Scientist: The target is a YfiR family protein from Salinivirga cyanobacteriivorans.

Target sequence: MVVKYFVFFIYFTILPGFTCAQVDEMTMKAIFIERFSRFIEWPADRQGDFFRIQVLGDKKLAQKFRKVYKKLEIKNKTVLIHEHEKVYNTDFRPHVVYITEKELISPLLKATEKKPVLVISEVPGGAREGAMINIYKKESTLKFEINERSMYNSNLYVSYRLKKAAQHIVDPVRKKK

Starting minibinder: MRRFDDDDFIRDLYFFKLASYLLKLENNGKKLTKEQIKKIYESFMKKYPEYFSPEDFEWLFEILFN

Computed backbone of the complex, before any changes:
């Protein structure tokens, strides 16, 4: 009797059909950054050994990005993640800055003016506030929008195909009030 | 100025579509097994065979679920 229950319990708990995969939103955001980078070229003085991402004020997201980027390079480079509470780090020289708070967008845009830094936000209306790419949730999935003026005014080369990808995948950029 | 191949662009576009579809299913309470995700990938592969391959599934799955 006891042996039969033990075998049944082991068989039931190790059946492959009961293991579910789960798509993680934070992992998806990390993957989106890698895919966005494919449409963007940084100038020659940014072609060092590392691809540098600063995540402003979100330690949990930064830790998740570190985990994902252990298995995923960007631009054939190892990714370094710097987390800082709410201040742009000029010594780190990020390729990408990722913002989760609306109040940080304007100061960051001023601090990165004419620098080859991709500014990505995850806030309502972030593209209208000047973020080059804003990731948002709609219809139970992630979508993204772009600010073409901010990209044009940057010191980055941005493929027009990134604009086309946004037009095919996400809603149009909301009008600025 | 860098030229981007049209096939590379279309592949990245359909990657965003696949990834967004999988996330939508998860967020709507669909708990998918690897086999079910593979069948979804195979349906994209049948529709867009030039941009999805069986070899790419394992790499893509590891990235999406790590």
């Amino acid at each position: 009797m006891v042996v039969k229950y033990f075998v049944f319990f082991i068989y039931f708990t190790i059946l492959p059909g009961f293991t579910c995969a789960q798509v993680d939103e934070m992992t998806m955001k990390a993957i989106f950054i890698e895919r966005f980078s494919r449409f963007i070229e940084w100038p020659a003085d940014r072609q060092g050994d590392f691809f540098r991402i600063q995540v402003l004020g979100d330690k949990k997201l930064a830790q998740k990005f570190r985990k994902v980027y252990k298995k995923l390079e960007i631009k054939n480079k190892t990714v370094l993640i710097h987390e800082h509470e709410k201040v742009y780090n000029t010594d780190f020289r990020p390729h990408v800055v990722y913002i989760t708070e609306k109040e940080l967008i304007s100061p960051l845009l001023k601090a990165t003016e004419k620098k080859p830094v991709l500014v990505i936000s995850e806030v309502p209306g972030g593209a209208r506030e000047g973020a080059m790419i804003n990731i948002y949730k709609k219809e139970s999935t992630l979508k993204f929008e772009i600010n073409e003026r901010s990209m044009y005014n940057s010191n980055l080369y941005v493929s027009y195909r990134l604009k086309k990808a946004a037009q095919h995948i996400v809603d149009p950029v909301r009008k600025k009030k | 100025m860098r030229r981007f191949d049209d096939d590379d662009f279309i592949r990245d576009l359909y990657f965003f579509k696949l990834a967004s579809y999988l996330l939508k299913l998860e967020n709507n309470g669909k708990k998918l097994t690897k086999e079910q995700i593979k069948k979804i990938y195979e349906s994209f592969m049948k529709k867009y065979p030039e941009y999805f391959s069986p070899e790419d599934f394992e790499w893509l799955f590891e990235i999406l679920f790590n």

Colleague: Every structure and every verdict on binding here is computed, not measured.

Scientist: The first step is R2N/F15L/E62A. Binder Arg2 has no steady partner, Phe15 rests against target Ile31 and Arg35, and Glu62 forms a salt bridge with target Lys71. Does this strengthen or weaken the complex?

Colleague: It is predicted to weaken it, leaving no reliable placement for the binder. Losing an aromatic ring or a charge pair could matter, but the mutations can't be judged separately.

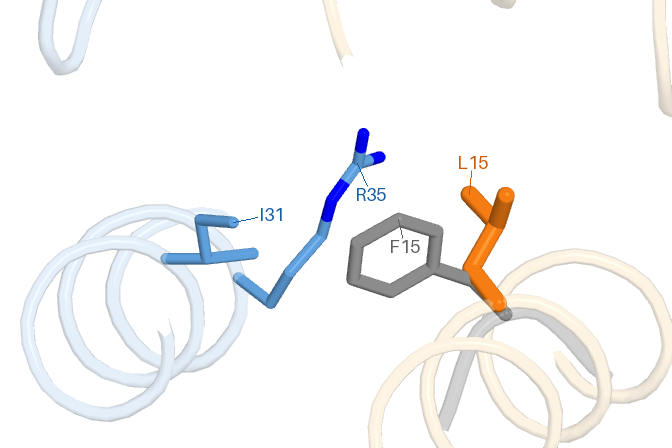
F15L beside target Ile31 and Arg35, with the old side chain gray, the new one orange and target residues blue. These views use one predicted model apiece and draw its polar contacts as dashes; the discussion ignores those that don't recur across predictions.

Scientist: Would K24I/I63T make the binder better? Its Lys24 touches target Thr141, and its Ile63, in helix 3, meets target Ile31 and Leu72.

Colleague: Probably not; it looks worse, and the pose becomes uncertain. Smaller, more polar threonine may suit those greasy neighbours poorly, though K24I could also contribute.

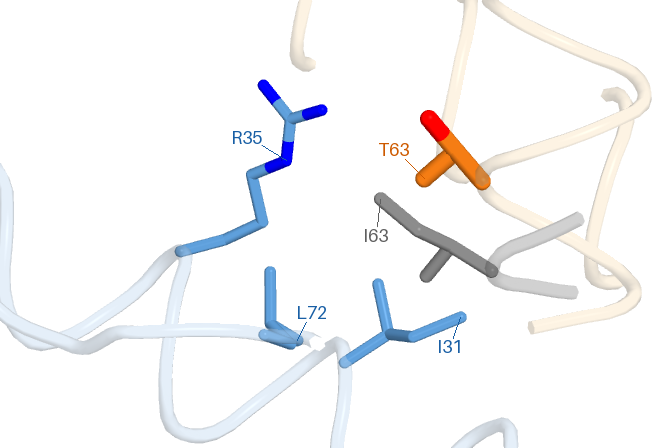
I63T with target Ile31, Arg35 and Leu72.

Scientist: Binder Glu26 lies against target Gln22 and Val23. With Phe15 still beside target Ile31 and Arg35, in which direction does F15Y/E26S push binding?

Colleague: Nowhere; predicted binding stays put. Tyr15 keeps only Arg35, while Ser26 retains both neighbours and adds hydrogen bonds to them. Gains and losses may cancel. The starting sequence remains the working design.

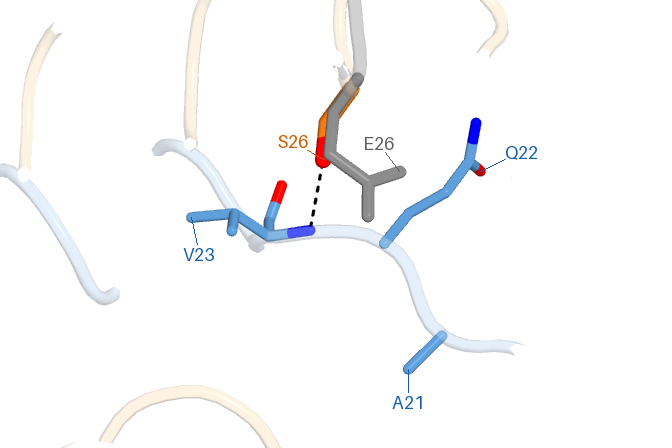
E26S with target Ala21, Gln22 and Val23.

Scientist: How does F16H/E26D/L32I alter recognition? Binder Phe16 nestles among target Phe32, Arg35, Phe36, Phe144 and Ile169. Glu26 adjoins target Gln22 and Val23, and loop residue Leu32 pairs its backbone with target Ala21.

Colleague: Predicted recognition worsens, with no dependable pose. Polar histidine in a largely hydrophobic pocket is a plausible cause, though it isn't tested alone.

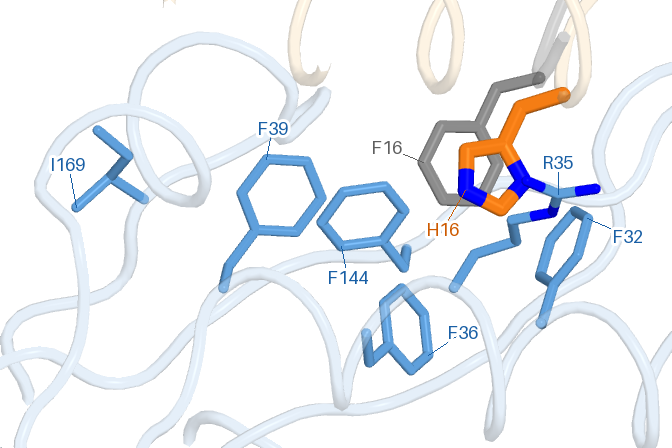
F16H amid target Phe32, Arg35, Phe36, Phe39, Phe144 and Ile169.

Scientist: Binder Asp12 makes salt bridges with target Arg35 and Arg38 and touches Phe39. Rate D12Y as positive, negative or null for affinity.

Colleague: Negative, by the prediction, and the binder's position becomes unclear. Tyrosine is bulky and neutral, so it probably forfeits a compact charge match with both arginines.

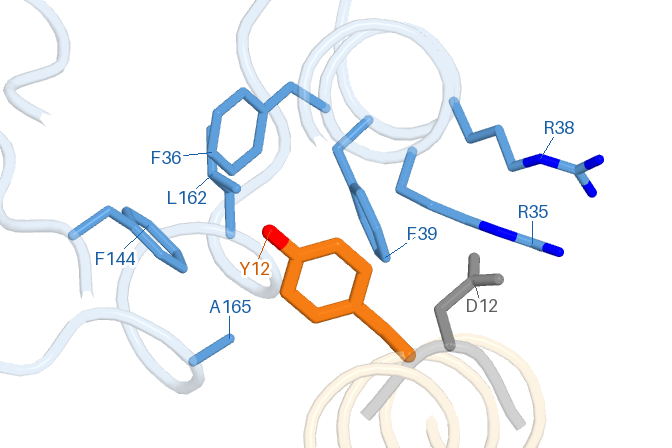
D12Y near target Arg35, Arg38 and Phe39.

Scientist: Is E26K/L64F expected to increase affinity? Binder Glu26 borders target Gln22 and Val23, and Leu64 contacts target Ile31.

Colleague: No; a decrease is expected. No trustworthy complex emerges to show whether the reversed charge or the added ring is responsible.

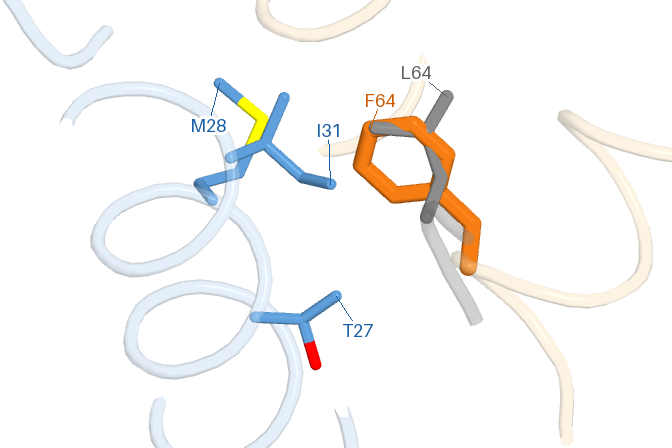
L64F with target Thr27, Met28 and Ile31.

Scientist: Now S20N/L23W/L64F. Binder Ser20 hydrogen-bonds with target Thr141 and Leu142. Leu23 sits among those two and target Val23, Glu25 and Met28, while Leu64 meets target Ile31. Does the complex strengthen or weaken?

Colleague: It strengthens greatly in the prediction, and this becomes the working design. The pose shifts. Trp23 keeps leucine's neighbours, adds target Asp24, Lys137 and Ser140, and hydrogen-bonds to Val23's backbone. Asn20 retains the Leu142 bond. Phe64 lies against target Ala21 and Val23, pairing backbones with Gln22. Binder Asp56 gains a salt bridge with target Arg35, though Asp12 loses its bridge to Arg38.

The larger rings probably fill more of the surface. No mutation earns sole credit, especially as L64F also appears in the preceding, weaker variant.

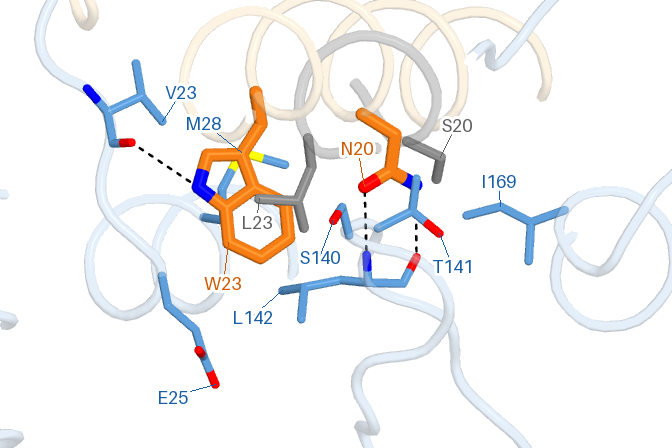
L23W and S20N with target Val23, Glu25, Met28, Ser140, Thr141 and Leu142.

Scientist: Would F4I/A19K/L32V improve on that? Binder Phe4 grazes target Arg161, Ala19 faces target Met28, and Leu32 shares a backbone hydrogen bond with target Ala21.

Colleague: Probably not; it looks far worse, with no settled binding mode. A long, charged lysine may not fit where alanine meets methionine, although the other mutations cloud that inference.

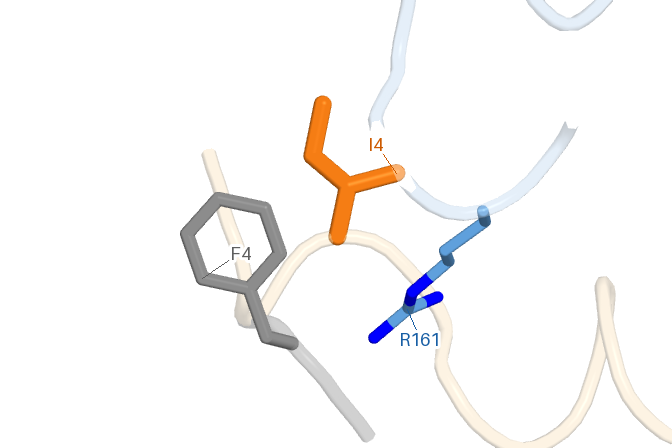
F4I near target Arg161, with the variant laid onto the earlier design's pose.

Scientist: Which way does N27L/D56S/W59Y push binding? Binder Asn27 touches target Ser140, Asp56 pairs with target Arg35 and Arg38, and Trp59 covers target Ile31, Glu34 and Leu72.

Colleague: Sharply downward, in a prediction that cannot place the binder reliably. Helix 3 gives up both a charge and some ring surface, which may explain it, but nothing isolates either.

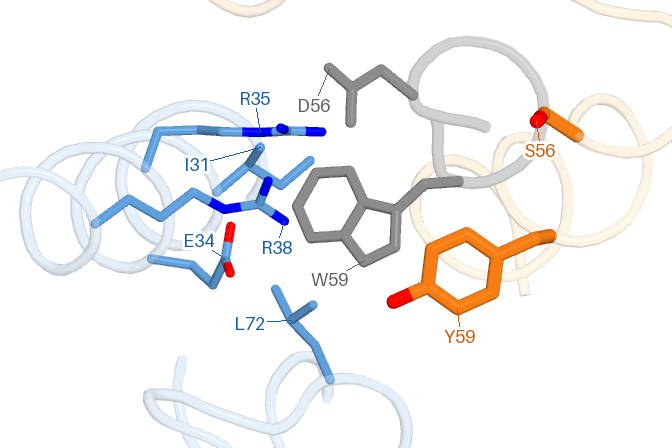
W59Y and D56S with target Ile31, Glu34, Arg35, Arg38 and Leu72.

Scientist: How does F9E/N28Q/F65D affect recognition? Binder Phe9 leans on target Arg161 and Lys164, Asn28 has no steady partner, and Phe65 lies along target Thr19, Cys20 and Ala21.

Colleague: Predicted recognition is about unchanged, so we keep the working design. In a shifted pose, Glu9 forms a salt bridge with target Arg161 and a hydrogen bond with Ser159, while Gln28 and Asp65 make no lasting contact. New polar bonds may offset the lost aromatic packing.

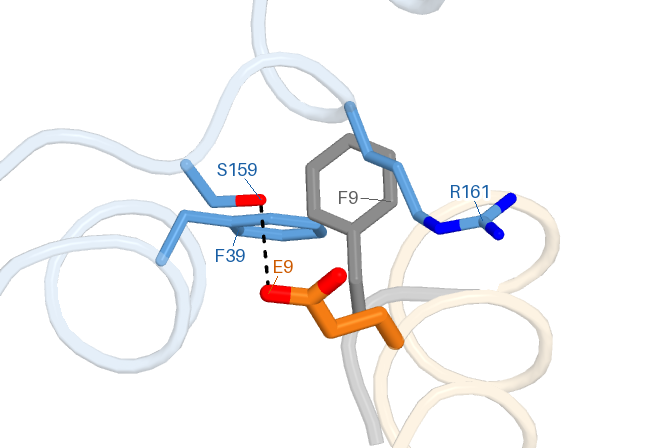
F9E with target Phe39, Ser159 and Arg161, the old binder laid onto the new pose.

Scientist: Binder Leu13, in helix 1, sits against target His168. Is L13M positive, negative or null for affinity?

Colleague: Strongly negative, as modelled, with no convincing pose. Both residues are hydrophobic, so leucine's branched shape may matter, but that lone contact doesn't explain so large a drop.

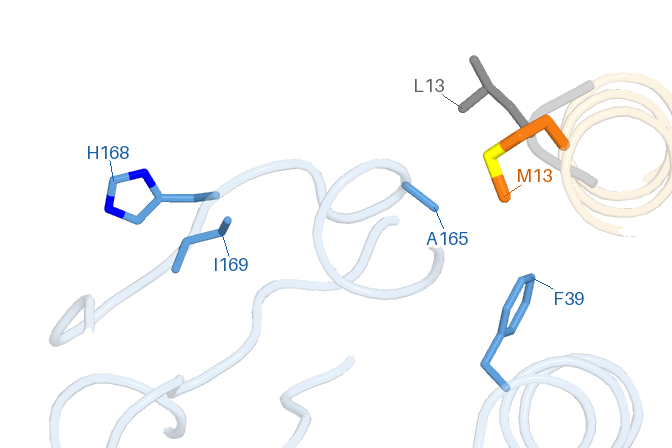
L13M with target Phe39, Ala165, His168 and Ile169.

Scientist: Is F16M expected to increase affinity? Binder Phe16 now touches target Phe32, Arg35, Phe36, Phe39, Phe144 and Ile169.

Colleague: Yes, an increase is expected, and it joins the working design. Met16 itself touches less, mainly Phe32 and Arg35. However, binder Asp12 regains its salt bridge with target Arg38, and Leu13 reaches target Ile169. A flexible hydrophobic side chain may let the helix settle better.

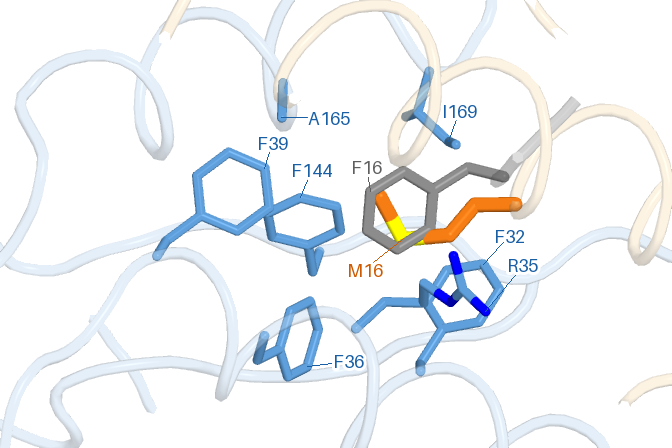
F16M amid target Phe32, Arg35, Phe36, Phe39, Phe144 and Ile169.

Scientist: Does M16H/Y51W/E62L strengthen or weaken the complex? Binder Met16 contacts target Phe32 and Arg35, Tyr51 is in a loop with no steady partner, and Glu62 now touches target Leu72.

Colleague: It is predicted to weaken it greatly, and the pose is unresolved. Both His16 variants fare worse, consistent with a pocket that prefers nonpolar residues, though each carries other mutations.

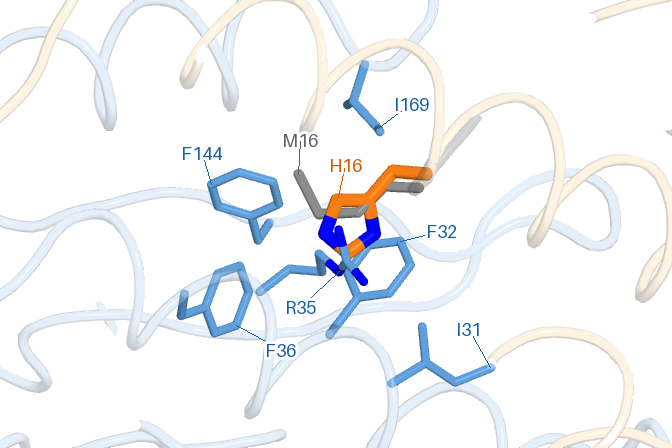
M16H near target Phe32, Arg35, Phe36 and Phe144, with the variant laid onto the earlier design's pose.

Scientist: Would D5Q/E62K make the binder better? Its Asp5, in a loop, lacks a steady partner, and Glu62 rests against target Leu72.

Colleague: Probably, yes, and both mutations enter the working design. Gln5 brushes target Arg161, and Lys62 keeps Leu72. Binder Trp59 gains a hydrogen bond to the backbone of target Glu73, and Ile63 reaches target Ala30. Helix 3 may seat better, but the contacts don't show which mutation helps.

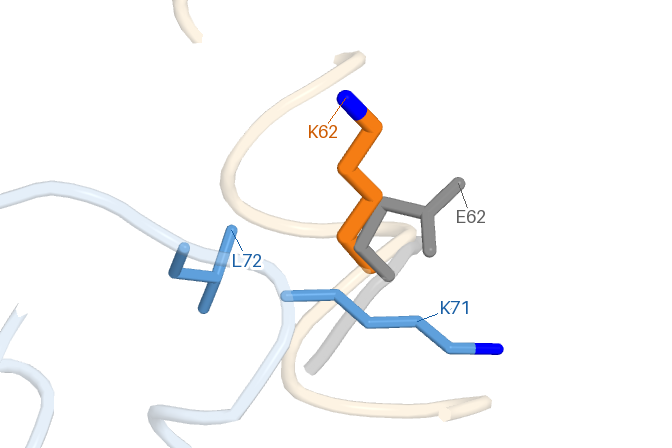
E62K with target Lys71 and Leu72.

Scientist: Binder Asp12 again bridges target Arg35 and Arg38 and touches Phe39. In which direction does D12E push binding?

Colleague: Downward, according to the prediction, so aspartate stays. Glu12 keeps those contacts, but binder Phe9 loses target Lys164, and Leu13 loses target His168 and Ile169. The extra methylene may nudge helix 1 away. Together with D12Y, this suggests size matters as well as charge.

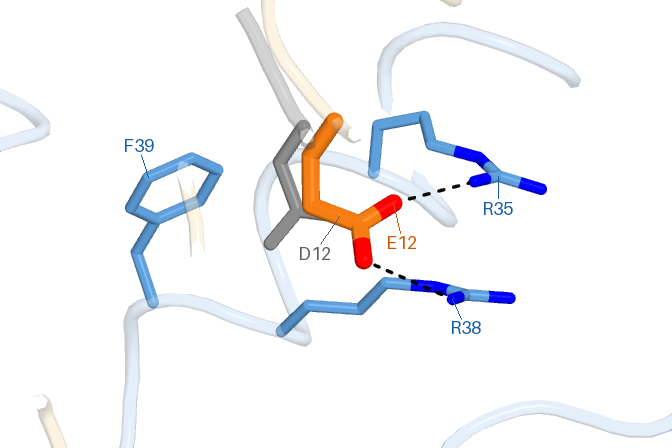
D12E with target Arg35, Arg38 and Phe39.

Scientist: Binder Asp6 forms a salt bridge with target Arg161. How does D6E alter recognition?

Colleague: Predicted recognition is essentially unchanged, and we keep Asp6. Glu6 still touches Arg161 without the salt bridge, suggesting that this pairing contributes little.

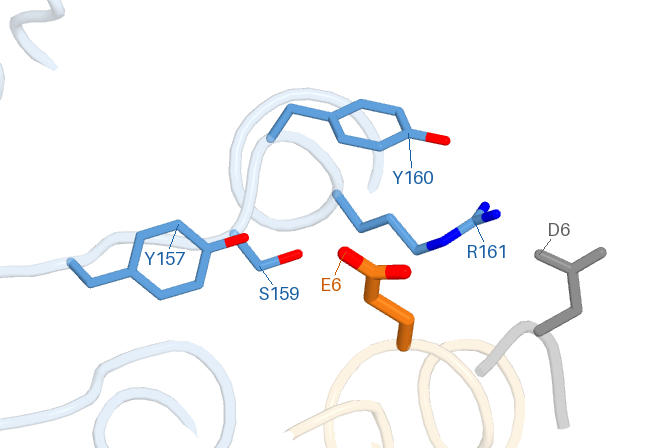
D6E with target Tyr157, Ser159, Tyr160 and Arg161, the old binder laid onto the new pose.

Scientist: Which design comes out best overall?

Colleague: The one carrying D5Q/F16M/S20N/L23W/E62K/L64F. It is predicted to bind far better than the start, with a confidently modelled interface.

Final sequence: MRRFQDDDFIRDLYFMKLANYLWKLENNGKKLTKEQIKKIYESFMKKYPEYFSPEDFEWLFKIFFN

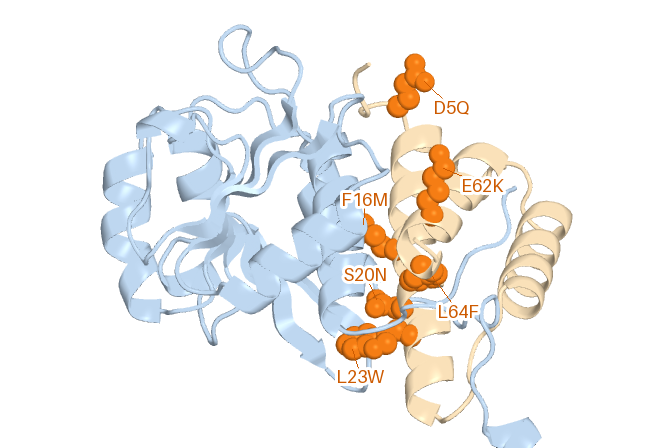
The whole final complex, with the target pale blue, the binder pale orange and side chains that differ from the start as orange spheres.

Scientist: What does this target want from a binder?

Colleague: Along binder helix 1, the predictions favor short, acidic Asp12 against target Arg35 and Arg38, branched Leu13 by target His168 and Ile169, and flexible, nonpolar Met16 beside target Phe32. They also favor Asn20, Trp23 and Phe64 as a set, spanning the target's surface around Val23, Met28 and Leu142.

In binder helix 3, the favored design pairs Asp56 with target Arg35 and lays hydrophobic Trp59 and Ile63 over target Ile31 and Leu72, though none is tested alone. Binder positions 6, 9 and 65 look more tolerant.

The predictions argue against glutamate or tyrosine at binder position 12 and methionine at 13. More tentatively, since these come only in combinations, they disfavor histidine at 16, lysine at 19, and smaller side chains at 56, 59 and 63.